Student: Which surface of the target, an AAA+ ATPase domain-containing protein, does this 64-residue minibinder cover?
The target is: MAASSHLLITGRPGIGKTTLIKWAVEMARRLSIPFTGFYTEEIREKGERTGFRVISLTDGKADILALKGAESRFKVGKYGVFVDRFESIAIPAIKGSTLLVIVDEIGKMELHSERFKEIVRSLLRGFHPRLLATIQEKSLRLLDSWGVRDRVQLLRLEKKGDERAREAISRWIENLRHEKDQSL
The starting binder is: MEKIRKFVEEFAENFPEQLPLYRRNFLEDAEKSSPEEAFRKFERDVRLQFLAALREFRKVIKSQ

Predicted structure:
């Protein structure tokens, strides 16, 4: 397999990207791969999505990423984005020295943070740490503008419970484990 | 060999770009903890980045 250093997962909203990230986190734990990162979850009230929160994989701290109808100079659709609150959780989770950084998601809301964008660009252009991330389809153009398309293995989810995607992630994580062992 | 040349060119372009980020991280960490701890982390980031790049280079050579 050629020099694909990073693994990015894309697919339509609701296809199961976050579920797949959580599955990969549990696999990394079982294999004793050191990692940091964050994931995002919907906030729902009476069955209706009203916002999103960001949760650190390191310590479980959480904060608001976005709320429907909130006043903010940063907006995505009907959502106001709380860039400072997002950064307070996400930046410590992705700037550290580790083997694997996990990000859910590289998307329009998160990319309002210039600090987050800077770190993601650096991760994708570098060789260490390795990045496992979900990415919105509309954000894929960043790979071309940053010249990192050749650095990325891209998985497109087509259905929930995609076993081929899990197998690809498993192989990719196993390769990280072998690299960790050789560096000792 | 085209693969080796491409790798060396990519390394030469990309490694300097990580240094400004590592510098910024050092300055932030030194404010929150100690300059000694911040420097150890900075040194580790630089070292691990370089070693990871060499590991990828060896893979390119082996695929020849």

Tutor: Its first helix lies along a target helix bearing Arg115, Glu118, Ser122 and Arg125, and reaches Lys95 in a nearby loop. Its second helix covers the target loop holding Phe127 and His128. These structures and binding effects, however plausible, are all computed and have not been measured.

Student: Binder Gln49 hydrogen-bonds to the backbone of target Phe127 and His128. What happens with glutamine 49 to leucine?

Tutor: Computed binding goes down, and the variant cannot be placed reliably on the target. Leucine's side chain cannot make those hydrogen bonds, and its branched shape may fit the loop poorly.

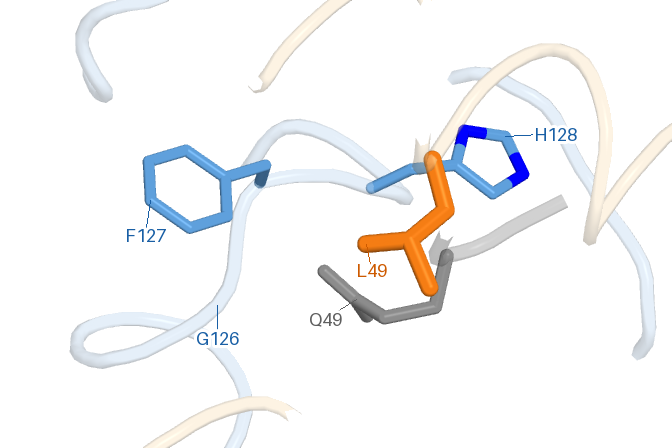
Glutamine 49 to leucine near target Phe127 and His128, with the old side chain gray, the new one orange and target residues blue. Only one of the repeated predictions is pictured each time, with dashes for its possible hydrogen bonds; the description keeps to bonds found in a majority of the models.

Student: Take phenylalanine 7 to histidine, glutamine 49 to methionine and arginine 55 to serine together. Phe7 rests on target Phe127, Gln49 holds that backbone, and Arg55 grazes target Glu179 and Ser183.

Tutor: Predicted affinity is about level, so the starting design remains the incumbent, the best so far. His7 makes no lasting contact, Ser55 brushes target Ala3, and Met49 lies against Phe127 and His128. The binder shifts, and its Gln18 takes up hydrogen bonds to that loop's backbone, perhaps compensating for Gln49.

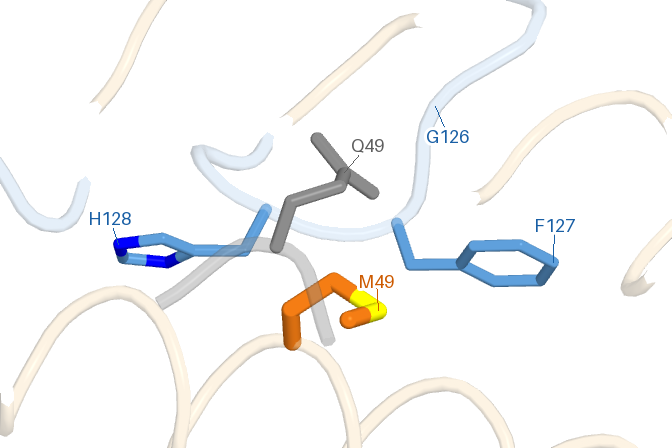
Glutamine 49 to methionine beside target Gly126, Phe127 and His128.

Student: What about aspartate 29 to tryptophan? Asp29 forms a salt bridge with target Lys95.

Tutor: It comes out behind in the prediction, with no dependable binding position. A bulky neutral ring cannot pair with lysine as a carboxylate does, which probably matters here.

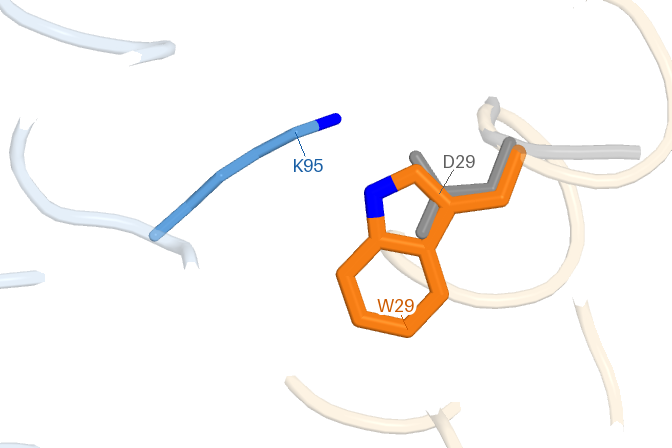
Aspartate 29 to tryptophan near target Lys95, with the variant laid onto the earlier pose.

Student: Next are glutamate 10 to arginine, asparagine 14 to aspartate and aspartate 45 to lysine. Glu10 has no regular partner, Asn14 hydrogen-bonds to target Arg125, and Asp45 to target Ser97.

Tutor: The predicted effect is positive, and all three carry forward in a new incumbent. Asp14 forms salt bridges with target Arg125 and Arg151, Arg10 leans on Arg151 despite their like charges, and Lys45 hydrogen-bonds to the backbone of target Lys95 and Gly96. An acid between two arginines is an appealing explanation, but the mutations' shares cannot be separated.

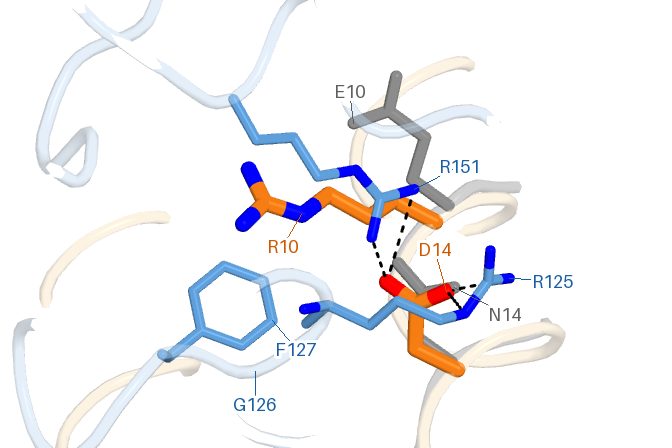
Asparagine 14 to aspartate and glutamate 10 to arginine, with target Arg125 and Arg151.

Student: Binder Leu48 sits against target His128. How does leucine 48 to isoleucine fare?

Tutor: Predicted affinity is lower. Ile48 still touches His128, so that contact does not explain it. Branching nearer the backbone may suit this spot less well, and binder Lys59 now approaches the similarly charged target Arg130.

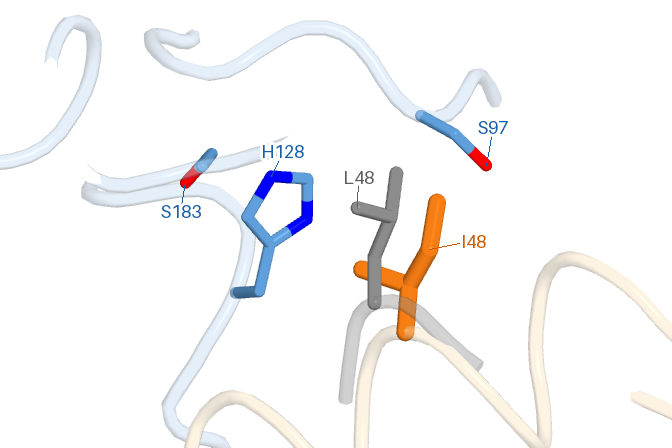
Leucine 48 to isoleucine among target Ser97, His128 and Ser183.

Student: And lysine 62 to glutamate, where the lysine has no consistent contact with the target?

Tutor: Computed binding hardly moves, and the incumbent stays. Glu62 finds no partner either, so the charge reversal is probably too remote to matter.

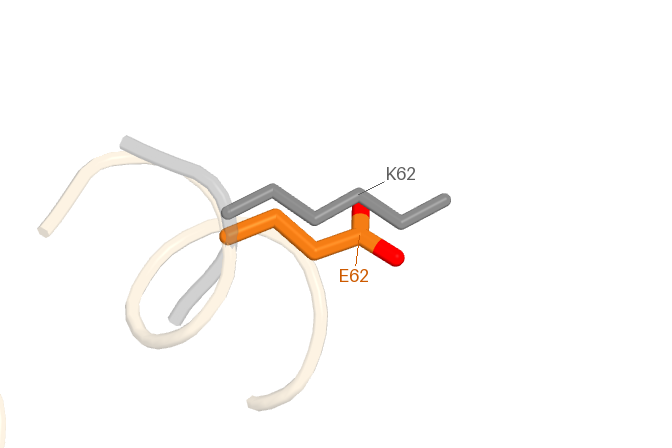
Lysine 62 to glutamate, with no target residue close enough to draw.

Student: Binder Leu21 nestles against target Glu118 and Ile119. What does leucine 21 to tyrosine do?

Tutor: That variant comes out behind in the prediction. Tyr21 keeps Ile119 but trades Glu118 for Ser122. Compact leucine seems to fit this face of the target helix better than a long ring with a polar tip.

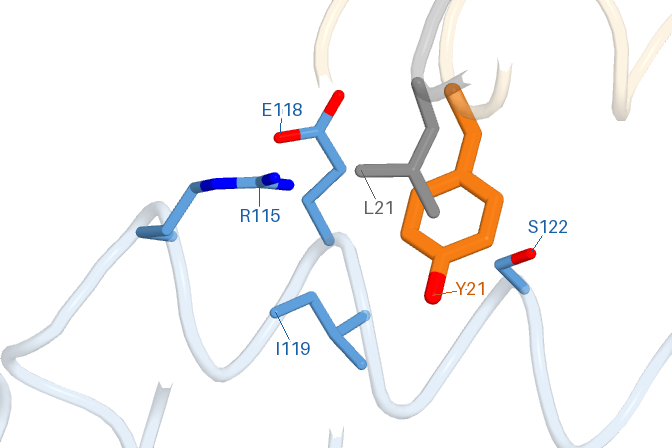
Leucine 21 to tyrosine beside target Arg115, Glu118, Ile119 and Ser122.

Student: Consider arginine 55 to tyrosine. Arg55 only skims target Glu179, Gln182 and Ser183.

Tutor: Computed binding goes down sharply, and the placement becomes uncertain. Such light contacts hardly explain that. Serine was tolerated here alongside other mutations, so the rigid ring may be more of a problem than the lost charge.

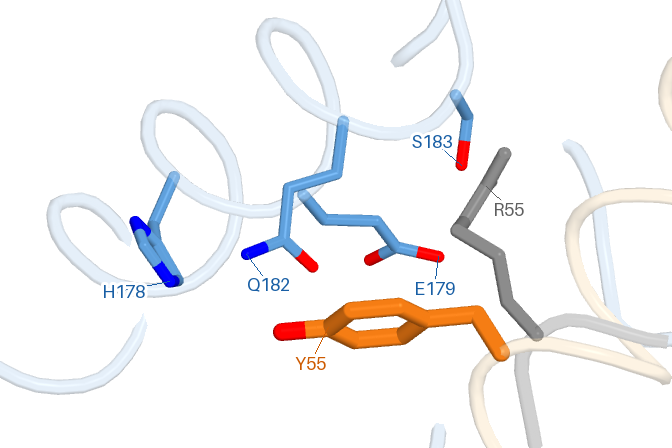
Arginine 55 to tyrosine near target His178, Glu179, Gln182 and Ser183.

Student: What of alanine 52 to proline? Ala52 lies against target Phe127.

Tutor: The predicted effect is strongly negative, with no trustworthy arrangement of the complex. Proline lacks the backbone hydrogen that a helix needs, so it probably distorts the second helix just where it meets Phe127.

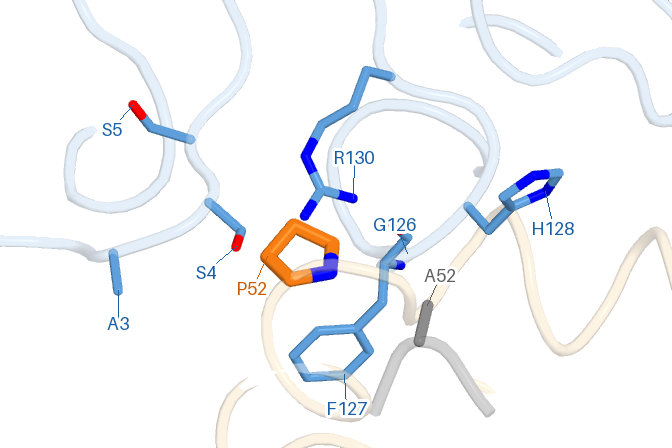
Alanine 52 to proline near target Phe127 and His128, with the variant laid onto the earlier pose.

Student: Its neighbor Ala53 also touches target Phe127. How about alanine 53 to methionine?

Tutor: Predicted affinity is essentially unchanged, and the mutation is not kept. Met53 still meets Phe127, while binder Lys59 loses its salt bridge to target Glu179. There seems to be room for a longer side chain, without a net gain.

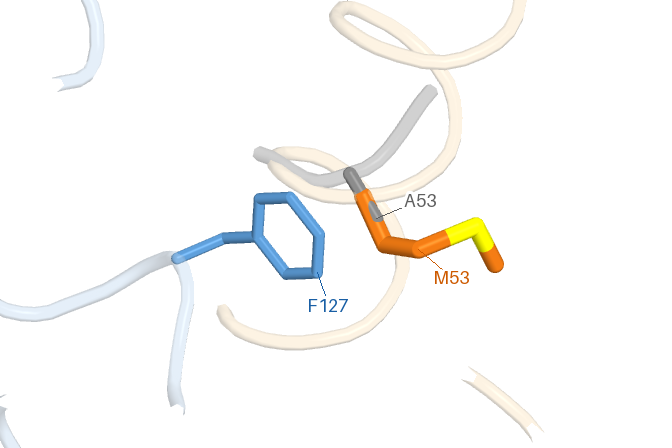
Alanine 53 to methionine beside target Phe127.

Student: Now combine arginine 47 to lysine, alanine 52 to valine and glutamate 56 to serine. Arg47 has no steady partner and Ala52 touches target Phe127. Glu56 touches it too, hydrogen-bonds to target Ser4 and pairs with target Arg130.

Tutor: This comes out far behind in the prediction, and where it would sit is unclear. Valine may crowd Phe127, and serine may be too short to replace glutamate's contacts, but no single mutation can be blamed.

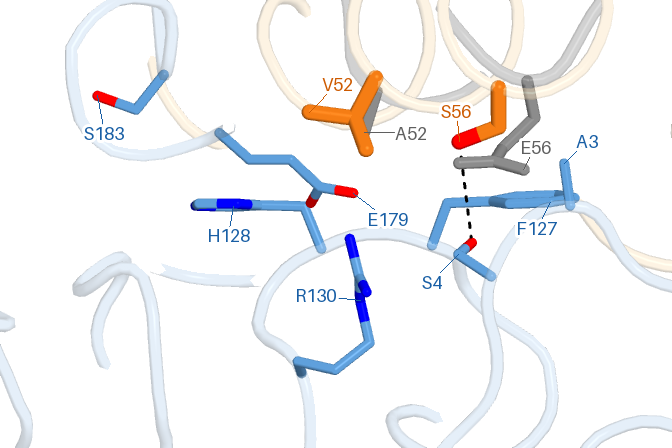
Glutamate 56 to serine and alanine 52 to valine, with target Ser4, Phe127, His128 and Arg130.

Student: What about glutamate 28 to aspartate, arginine 47 to lysine and leucine 48 to histidine? Glu28 bridges target Lys95 and Arg115, Arg47 is unpartnered, and Leu48 rests on target His128.

Tutor: Predicted affinity is much lower, again without a reliable pose. Aspartate may not reach both positive partners, and histidine puts a polar ring into a greasy contact. Lys47 appears in both this variant and the previous one, so it cannot be cleared either.

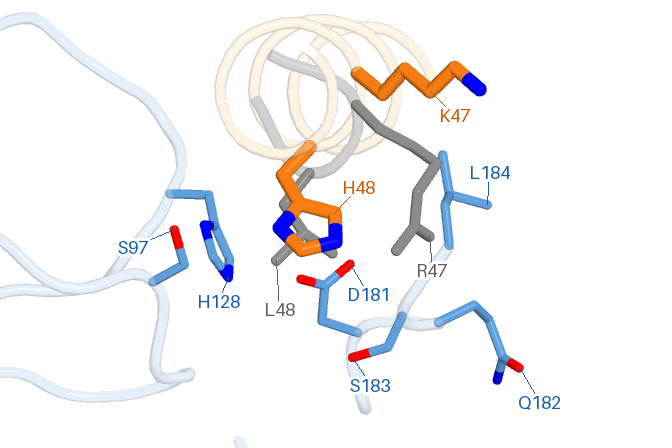
Leucine 48 to histidine and arginine 47 to lysine, with target Ser97, His128 and Leu184.

Student: Binder Pro20 makes no lasting contact with the target. What follows from proline 20 to lysine?

Tutor: Computed binding goes up, and Lys20 joins the incumbent. The contacts do not explain why: lysine has no regular partner, and salt bridges drop out from binder Asp14 to target Arg151 and from binder Glu17 to target Arg121 and Arg125. Removing a proline may simply steady the first helix.

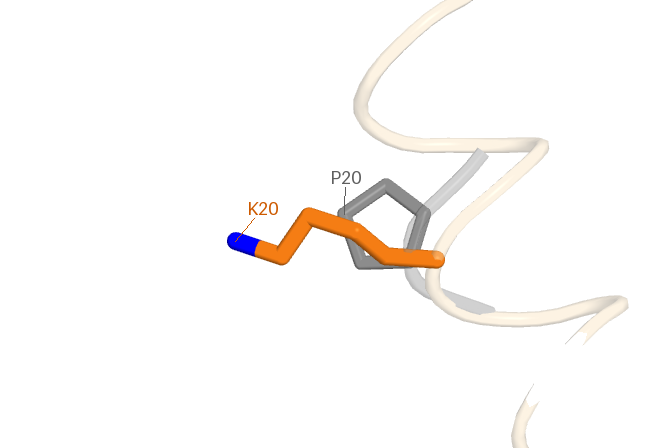
Proline 20 to lysine, with no target residue near enough to show.

Student: Binder Lys45 now hydrogen-bonds to the backbone of target Gly96. How does lysine 45 to leucine compare?

Tutor: The predicted effect is negative. Leu45 settles against target Pro129 and the binder shifts, parting its Phe7 from target Phe127 and its Leu21 from target Ile119. Both aspartate and lysine made hydrogen bonds here, so a polar side chain may help keep the binder aligned.

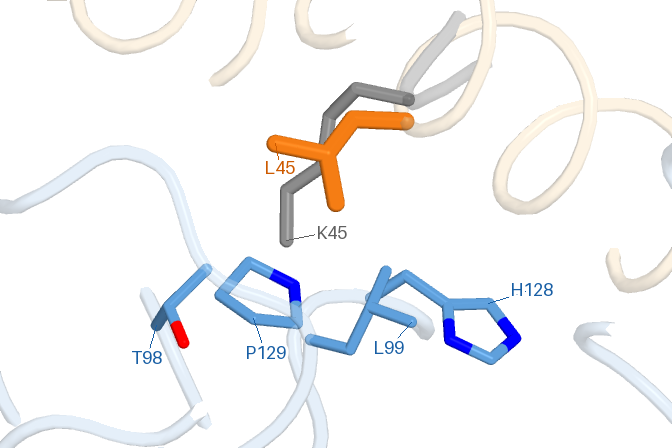
Lysine 45 to leucine near target Thr98, Leu99, His128 and Pro129, with the old binder laid onto the new pose.

Student: And glutamate 56 to tyrosine by itself? In the incumbent, Glu56 hydrogen-bonds to target Ser4 and touches Phe127.

Tutor: Computed binding goes down. Tyr56 keeps Phe127 and reaches target Ala2, but the Ser4 hydrogen bond is gone. The ring's packing apparently does not make up for that polar contact.

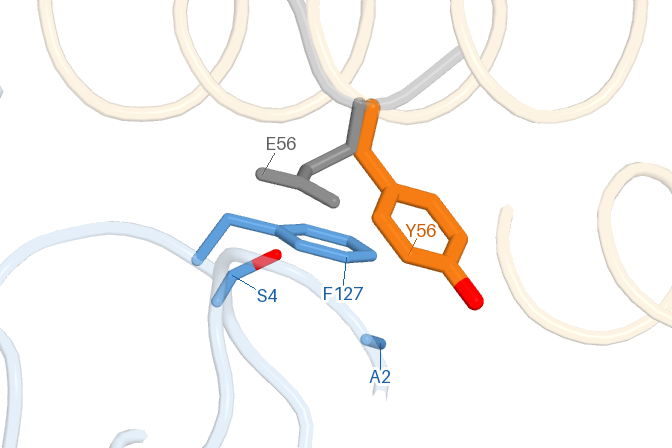
Glutamate 56 to tyrosine beside target Ala2, Ser4 and Phe127.

Student: Binder Asn25 touches target Lys95 and hydrogen-bonds to Arg115. What happens with asparagine 25 to phenylalanine?

Tutor: It comes out ahead in the prediction and becomes the incumbent. Phe25 gives up the hydrogen bond but lies against both Lys95 and Ile119, probably burying more nonpolar surface. Binder Arg24 also no longer sits close to target Arg115, which may ease repulsion.

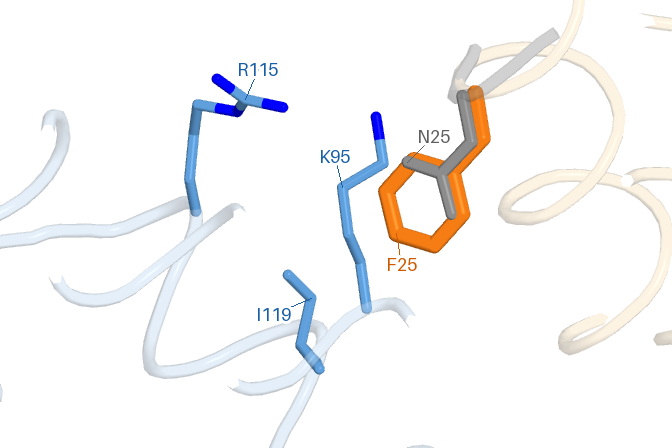
Asparagine 25 to phenylalanine among target Lys95, Arg115 and Ile119.

Student: What about glutamine 18 to histidine? Gln18 hydrogen-bonds to the backbone of target Ser122.

Tutor: The predicted effect is roughly neutral, so Gln18 stays. His18 preserves the hydrogen bond and also leans on Ser122, suggesting that either donor serves.

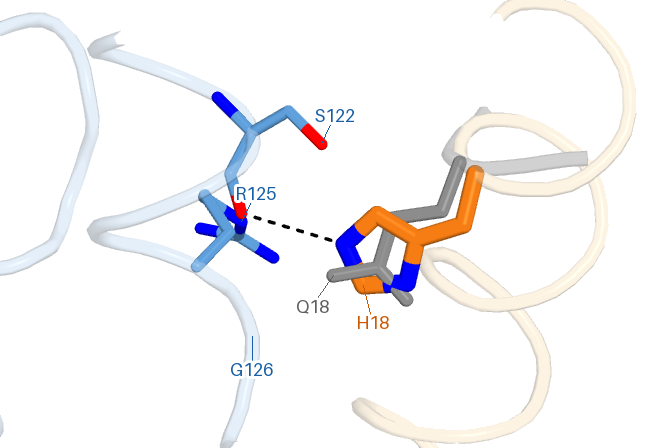
Glutamine 18 to histidine near target Ser122, Arg125 and Gly126.

Student: Take phenylalanine 7 to leucine, phenylalanine 25 to tyrosine and alanine 53 to glycine. Phe7 and Ala53 touch target Phe127, while Phe25 touches target Lys95 and Ile119.

Tutor: Predicted affinity is lower. Leu7 and Tyr25 keep their partners, but Gly53 scarcely reaches Phe127. Thinner packing around that ring and glycine's tendency to loosen helices are plausible causes, though neither is isolated.

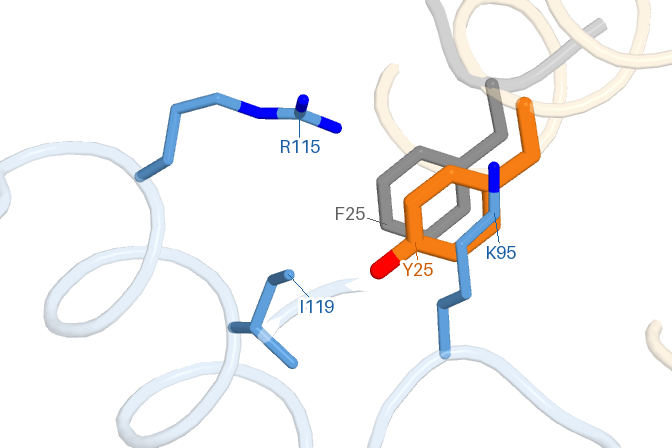
Phenylalanine 25 to tyrosine beside target Lys95, Arg115 and Ile119.

Student: Which design is best overall?

Tutor: The one carrying Arg10, Asp14, Lys20, Phe25 and Lys45. Its predicted affinity is far higher than the starting design's, and its interface is modelled with confidence. In that complex, binder Asp14 again pairs with target Arg151 and binder Glu17 with target Arg121, so those bridges appear to come and go.
Its sequence is: MEKIRKFVERFAEDFPEQLKLYRRFFLEDAEKSSPEEAFRKFERKVRLQFLAALREFRKVIKSQ

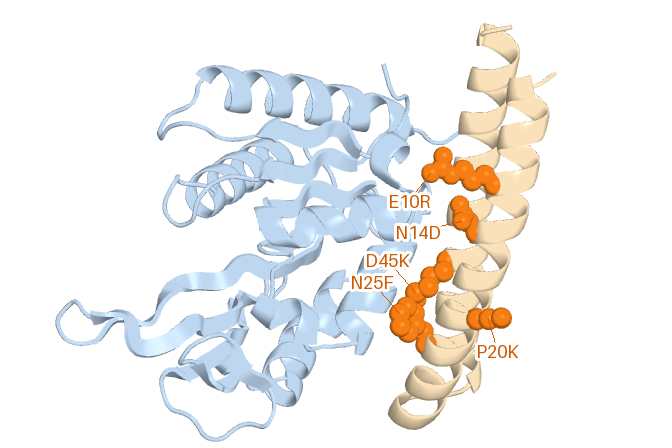
The final complex, with the target pale blue, the binder pale orange and side chains that differ from the start as orange spheres.

Student: So what does this target want from a binder?

Tutor: The predictions favor two nonpolar patches edged with polar contacts. Binder Leu21 and Phe25 cover target Ile119, while Phe7, Leu48, Ala52 and Ala53 enclose target Phe127 and His128. Position 25 benefits from an aromatic ring, 21 and 48 do best with leucine, and 53 accepts alanine or methionine.

Around those patches, the favored design sets acids against the target's positive residues: Asp14 against Arg125 and Arg151, and Glu28 and Asp29 against Lys95, with Glu28 also reaching Arg115. Hydrogen bonds run from binder Gln18 and Gln49 to the target backbone, and from Glu56 to target Ser4. Position 45 seems to prefer a polar side chain.

The predictions argue against proline within the helices at 20 or 52, tyrosine at 21, 55 or 56, tryptophan at 29, isoleucine at 48, and leucine at 45 or 49.